# Designing a helical binder against an arginine-lined strand surface

The target is a DUF3168 domain-containing protein from Sphingobium, and the binder is a 65-residue minibinder made of helices. The site is an exposed face of β-strands that sets two demands side by side: a greasy strip that needs to be covered, and a crowd of positive charges that needs to be answered. Both the structures and the effects on binding described here are a prediction model's reasonable guesses; nothing was measured.

Target sequence: MSAEVAVRGALVAALRGDAALMAGLNGLFDGAPGRASAPYGVVGDCMALDWGAKDLDGRELVVTVSLFDAGEAPARLAGLLARVDAVLRGLGLAGGWRVVGARLVRSRVARTGARDGWQALVDYRVRVVGV

Starting binder sequence: DEELIEFVRDFIEDNDDILDNPEALLKTARFYARVFARFNGLDDDDDVEKMVKKFLKILKKLLSQ

Folding the sequences together gives this model.
Amino acid sequence: MSAEVAVRGALVAALRGDAALMAGLNGLFDGAPGRASAPYGVVGDCMALDWGAKDLDGRELVVTVSLFDAGEAPARLAGLLARVDAVLRGLGLAGGWRVVGARLVRSRVARTGARDGWQALVDYRVRVVGV
Amino acid sequence: DEELIEFVRDFIEDNDDILDNPEALLKTARFYARVFARFNGLDDDDDVEKMVKKFLKILKKLLSQ
């Protein structure tokens, strides 16, 4: 199983398993849903690069998570992002890959085109080694 | 393009262990240029490659300082 598929699957499962996060979402989706009621989250595409030295069977991944909310302000997104960060930092094993680090690459919070819509978009660097 | 320049500066800080390895630096730089392009909604191959070239030009300029 590729690191991209393994990490993405593990992340979806871990996010869905976080009670504090899921209390604040109507759903957490593996890829963009056809229909969803705000607030909701999406685990997006994952990009991968061979990582480390020639003696390290490693991959460096950039994983995208989006959160969508509706309201006058994006205040609720901050707490949800904190839970996403905690889940990312706590990933351990993913289908034959051990997660050895995770950190935020870039984030953006912006209005969507929908009335009162807000999106938070975050990219995380995730490093894994084959086990 | 201030956002891209800042992203390249962050890249340099984050990847200081490969700055003297041209092959690894180029490979990793092209990867993160594509990450930046995707983050900014670029999905057309020509637009992405233009972003990659811009990233690399900025990287070369900053490393020569």

## The site and the first parent sequence

On the target, M47, L49, V62, V105 and L121 supply most of the greasy surface. R103, R106, R108, R125 and R127 supply the positive charge, while E60 and D123 add isolated negative spots. In the starting model, the binder's helix 2 lay over the greasy strip, with F31, V35 and F39 facing the target. Helix 1 contributed F7, near V105 and R106, and D14, in a salt bridge with R103. This design was the first parent sequence.

## Helix 2, from L49 to the arginines

Step 1 was T to H at position 28, on the binder's helix 2. T28 rested against the target's L49. The replacement is expected to enhance affinity, and H28 was carried forward. It still sat on L49, so the contacts changed little; a plausible reason is that the larger, aromatic histidine covers more of that leucine than threonine could.

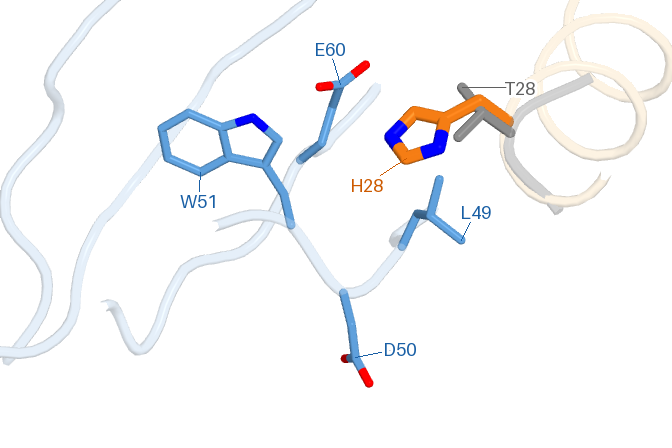
T28H on the binder, with the old side chain in gray, the new one in orange and the target's L49, D50, W51 and E60 in blue. In every panel, a dashed line is a polar contact in that particular model; the description keeps to bonds found in a majority of the models.

Step 2 was N to D at position 40, near the end of helix 2. N40 made only slight contact with the target's R108. Predicted affinity increased, and D40 joined the parent sequence. The new side chain formed salt bridges with R106 and R108, and the likely reason is simple charge pairing: asparagine is neutral, aspartate negative. Nearby, a backbone H-bond to the target shifted from the binder's F39, which had reached R108, to its F36, which reached R106.

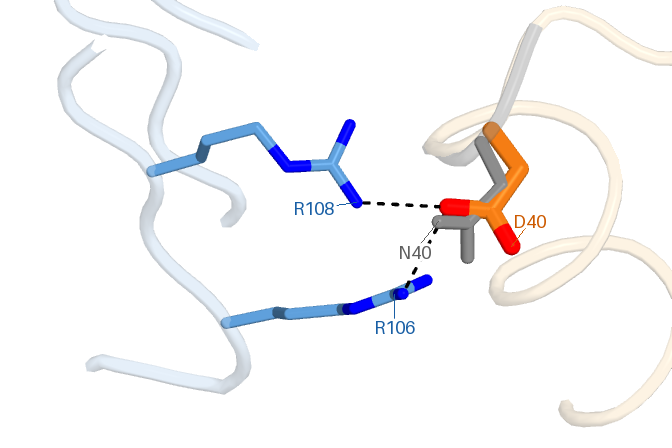
N40D on the binder, beside the target's R106 and R108.

Step 3 was R to K at position 30, a helix 2 residue with no steady contact to the target. Computed binding stayed about level, and R30 was kept. Lysine found no steady partner either, which fits a swap of one positive side chain for another away from the interface.

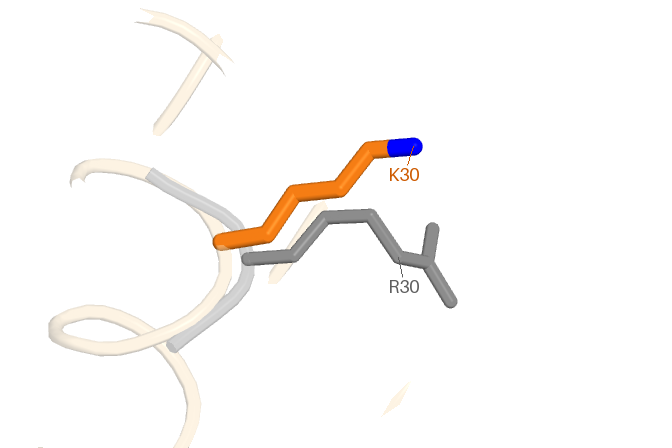
R30K on the binder, where no target residue lies close enough to be drawn.

Step 4 was V to A at position 35, in the middle of helix 2, where V35 lay against the target's M47 and V62. The predicted effect was close to neutral, and the parent sequence kept its valine. A35 still touched both residues, so the smaller side chain seems to have been tolerated here.

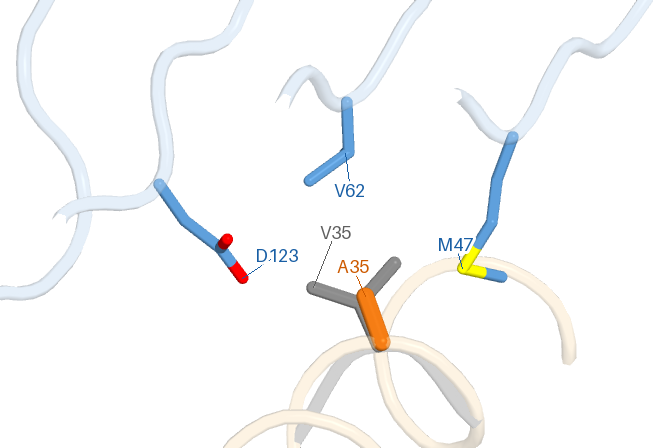
V35A on the binder, with the target's M47, V62 and D123.

Step 5 was K to L at position 27, toward the start of helix 2. K27 lay along the target's L49. The replacement made no clear difference to predicted affinity, and K27 stayed. L27 kept L49 and added contact with W51, yet this extra greasy contact brought no visible gain; the contacts do not say why.

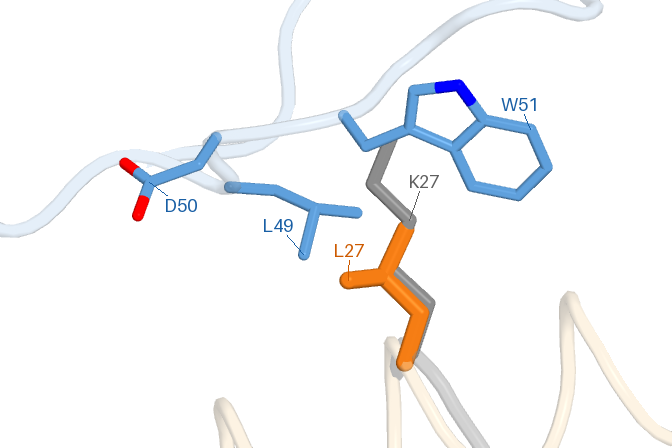
K27L on the binder, with the target's L49, D50 and W51.

Step 6 was F to M at position 39, near the end of helix 2. F39 was the binder's broadest contact, touching the target's R106, S107, R108, L121, V122 and D123. The replacement is predicted to destabilize the complex severely, and F39 was retained. On paper M39 lost nothing: it met the same six residues and gained a backbone H-bond to R108, while the binder's Y32 picked up contact with R125. The contact list therefore does not explain the drop, though the loss of the aromatic ring is a reasonable suspect.

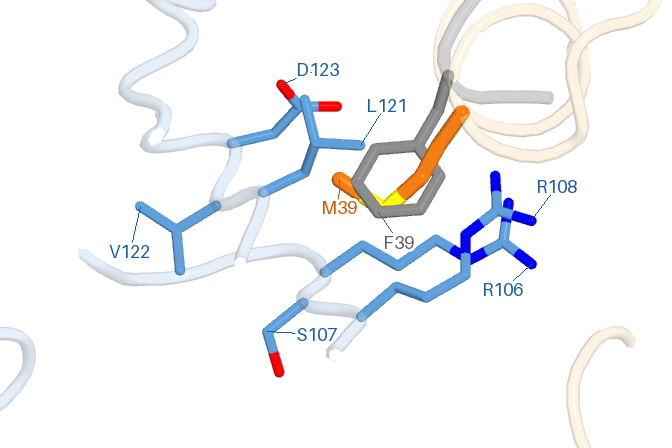
F39M on the binder, among the target's R106, S107, R108, L121, V122 and D123.

## Both helices, from the charged edge to the greasy strip

Step 7 was D to N at position 14, on helix 1. D14 held salt bridges with the target's R103 and R125. Computed binding was essentially unchanged, and D14 remained. N14 only rested against R103, so in this parent sequence the loss of both salt bridges carried little predicted cost.

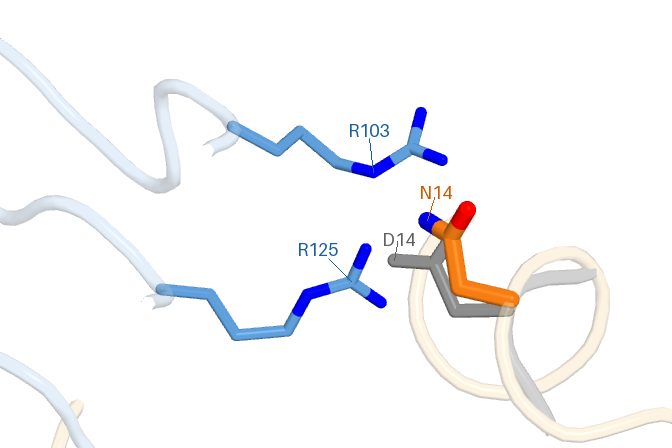
D14N on the binder, facing the target's R103 and R125.

Step 8 was F to L at position 31, on helix 2. F31 covered the target's M47, A48, L49 and V62. Predicted affinity decreased by a wide margin, so the phenylalanine stayed. The model could not place the variant's interface reliably, which leaves no new contacts to read. Leucine is greasy too, so the smaller size and missing ring are the likelier cause.

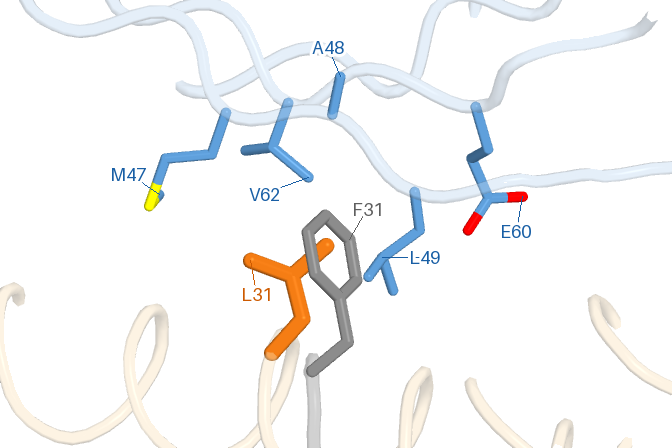
F31L on the binder, over the target's M47, A48, L49, E60 and V62.

Step 9 was A to N at position 24, at the start of helix 2, where A24 had no steady contact with the target. The replacement is expected neither to enhance nor to reduce affinity noticeably, and A24 was kept. N24 made no steady contact either, in keeping with a position outside the working interface.

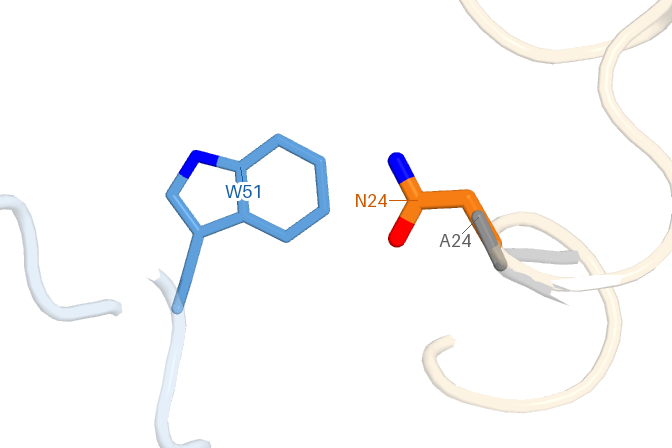
A24N on the binder, with the target's W51 nearby.

Step 10 returned to position 35 with V to M. V35 still lay against the target's M47 and V62. The predicted effect was strongly negative, and valine was kept again. M35 touched the same two residues and F39 gained a backbone H-bond to R108, but the binder's R38 lost its contact with M47. Since alanine had been tolerated here, the longer methionine may simply be too large for the space.

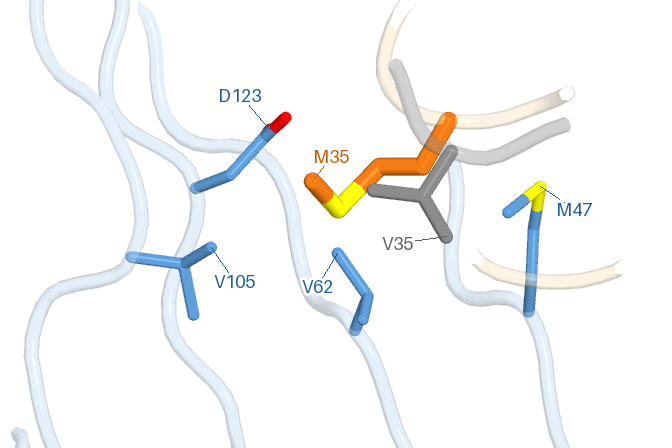
V35M on the binder, with the target's M47, V62, V105 and D123.

Step 11 combined three replacements: D to N at position 10 on helix 1, D to E at position 17 in the loop, and Y to M at position 32 on helix 2. D10 and D17 had no steady target contacts, while Y32 formed an H-bond to the target's E60 and lay against E60 and V62. Together they are predicted to stabilize the complex, and all three were carried forward. M32 kept V62 but gave up E60. N10 lightly touched R103, and E17 lightly touched W51 and R127. Elsewhere, D14 gained a backbone H-bond to R127, and N15 an H-bond to the same arginine. The added contacts around the arginines may have helped, but nothing here separates the three replacements.

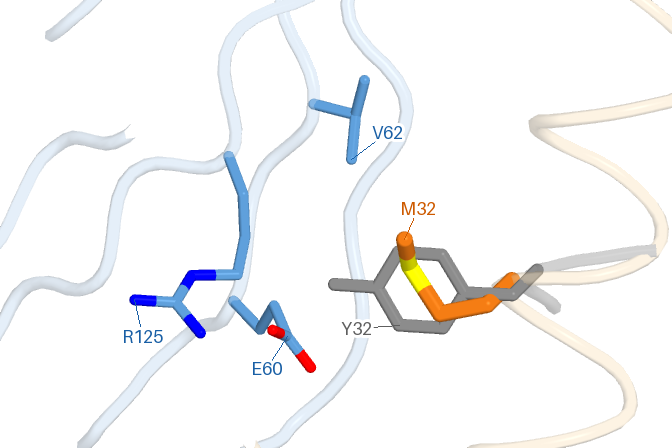
Y32M on the binder, one of the three replacements made together, with the target's E60, V62 and R125.

## The arginine edge and the aromatic positions

Step 12 also combined three replacements: N to W at position 10, D to Y at position 14, and D to E at position 40. N10 made light contact with the target's R103. D14 now had salt bridges with R103 and R125, further contact with R125, and its backbone H-bond to R127. D40 bridged R106 and R108. Computed binding went down sharply, and the parent sequence was unchanged. With no reliable pose for the variant, its contacts cannot be read. Removing the negative charge at position 14 is one possible cause, but the blame cannot be divided.

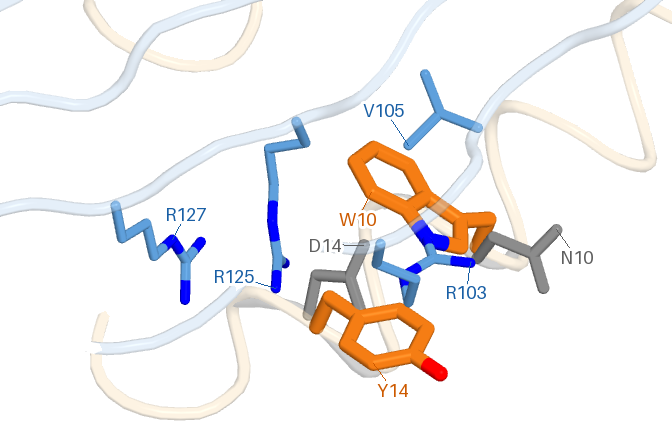
N10W and D14Y laid onto the earlier design's pose, with the target's R103, V105, R125 and R127.

Step 13 was F to V at position 39, where F39 still spanned the target from R106 to R108 and from L121 to D123. The replacement is expected to reduce affinity greatly, and F39 stayed. V39 touched only R106, apart from a backbone H-bond to R108, and D40 lost its salt bridge with R108. Valine is probably too small to cover the same surface.

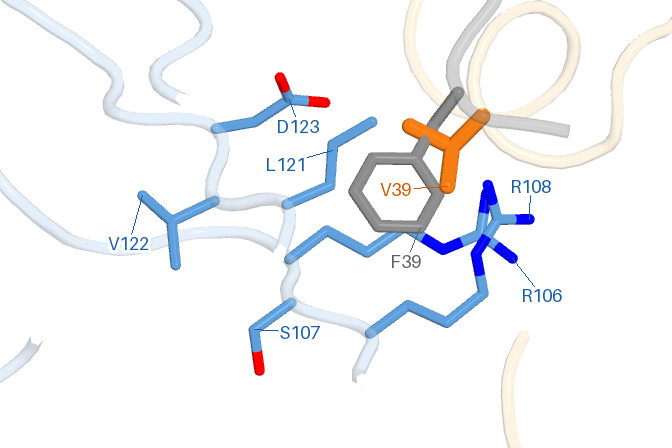
F39V on the binder, among the target's R106, S107, R108, L121, V122 and D123.

Step 14 was D to N at position 14 once more, now in a parent sequence where D14 engaged R103, R125 and R127. This time predicted affinity decreased clearly, and D14 was kept. N14 retained an H-bond and contact with R103 but no longer reached R125 or R127. M32 also lost V62, while R38 gained an H-bond to the backbone of the target's D45. The lost negative charge probably mattered more here because the aspartate was doing more.

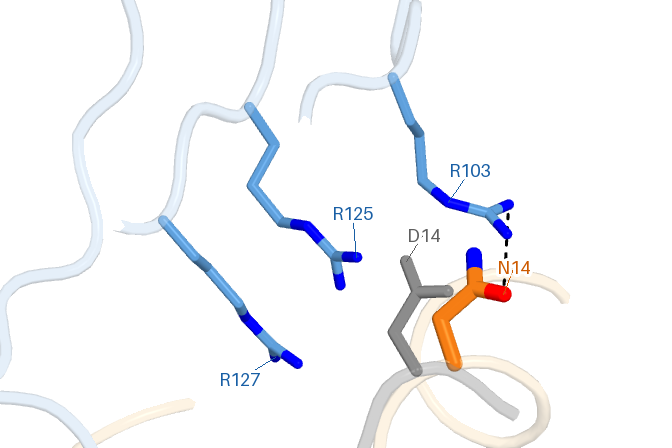
D14N on the later parent sequence, with the target's R103, R125 and R127.

Step 15 was F to D at position 39, in place of the same broad aromatic contact. The complex is predicted to be strongly destabilized, and F39 remained. D39 did form a salt bridge with R106 and a backbone H-bond to R108, and it touched L121. It also sat near the target's D123, a like charge. Helix 1 shifted its contacts as well: D14 and E17 gained arginine contacts, while F7 lost V105. One new salt bridge probably could not repay the lost greasy surface.

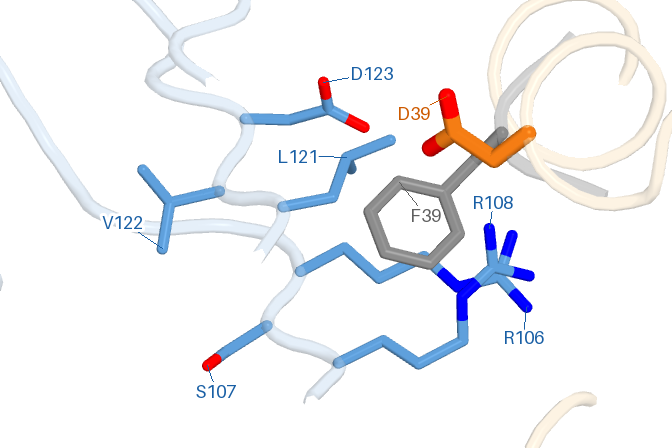
F39D on the binder, among the target's R106, S107, R108, L121, V122 and D123.

Step 16 was F to L at position 39, again replacing the phenylalanine that covered those six target residues. The predicted effect was negative, and large, so F39 stayed in place. L39 kept R106, L121 and D123 and gained a backbone H-bond to R108, but lost its other side-chain contacts; M32 also came away from V62. A greasy side chain without the ring was apparently not enough.

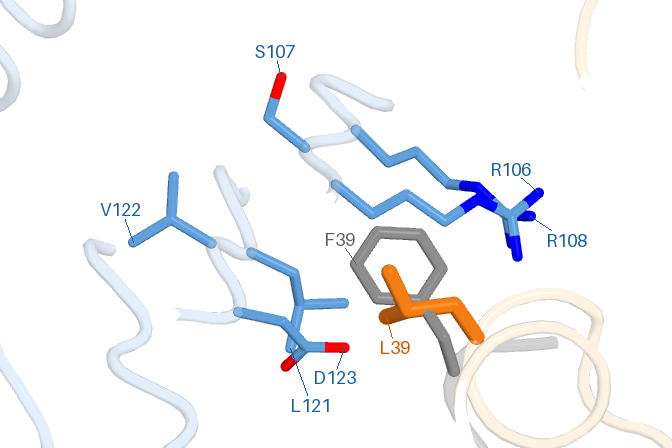
F39L on the binder, among the target's R106, S107, R108, L121, V122 and D123.

Step 17 combined E to L at position 3 on helix 1, F to R at position 31, and D to T at position 40. E3 formed a salt bridge with the target's R106, F31 covered M47, A48, L49 and V62, and D40 bridged R106 and R108. Predicted affinity fell steeply, and none of the three was adopted. The model gave no dependable pose. The set removed two negative charges facing arginines and put a positive charge on a greasy patch, any of which could have contributed.

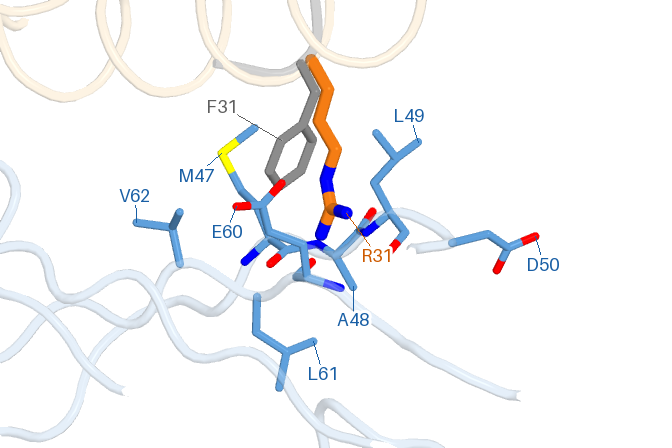
F31R laid onto the earlier design's pose, with the target's M47, A48, L49, D50, E60, L61 and V62.

## The best design

The best design overall was the parent sequence established at step 11, carrying T28H, N40D, D10N, D17E and Y32M. Its predicted affinity is far higher than that of the starting design.

Final binder sequence: DEELIEFVRNFIEDNDEILDNPEALLKHARFMARVFARFDGLDDDDDVEKMVKKFLKILKKLLSQ

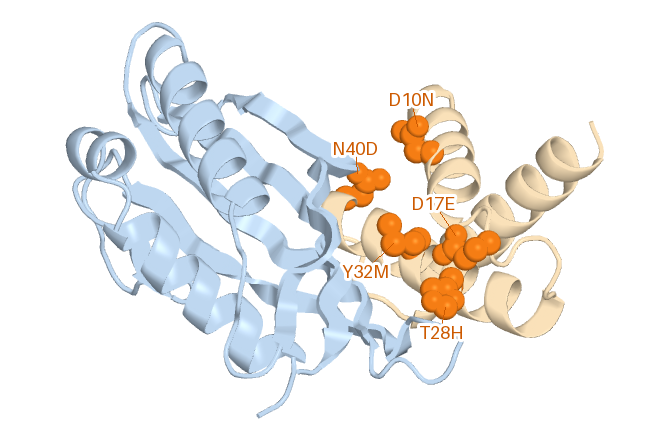
The whole final complex, with the target in pale blue, the binder in pale orange and the changed side chains as orange spheres.

## What this target wants from a binder

The predictions favor two phenylalanines on helix 2 as the core of the interface. Position 39 should stay F: methionine, valine, leucine and aspartate were all predicted to be much weaker, even when many contacts survived. Position 31 also appears to need F, since leucine alone was costly; arginine there failed only in company. Between them, position 35 wants a small greasy side chain: valine or alanine, not methionine.

Around this core, the target's arginines favor negative charge. D40 was supported by a clean single replacement, whereas E and T at that position were tried only alongside other changes. D14 looked dispensable in one parent sequence and useful in a later one, so its value seems to depend on its surroundings. E3 may help through R106, but was never tested alone.

At the L49 end, H28 was favored over threonine, while K27 could become leucine without clear benefit. M32, N10 and E17 are supported only as a set. Positions 24 and 30, away from the contacts, gave little leverage. The main things to avoid are trimming the aromatic rings, overfilling position 35, and trading greasy cover for a single salt bridge.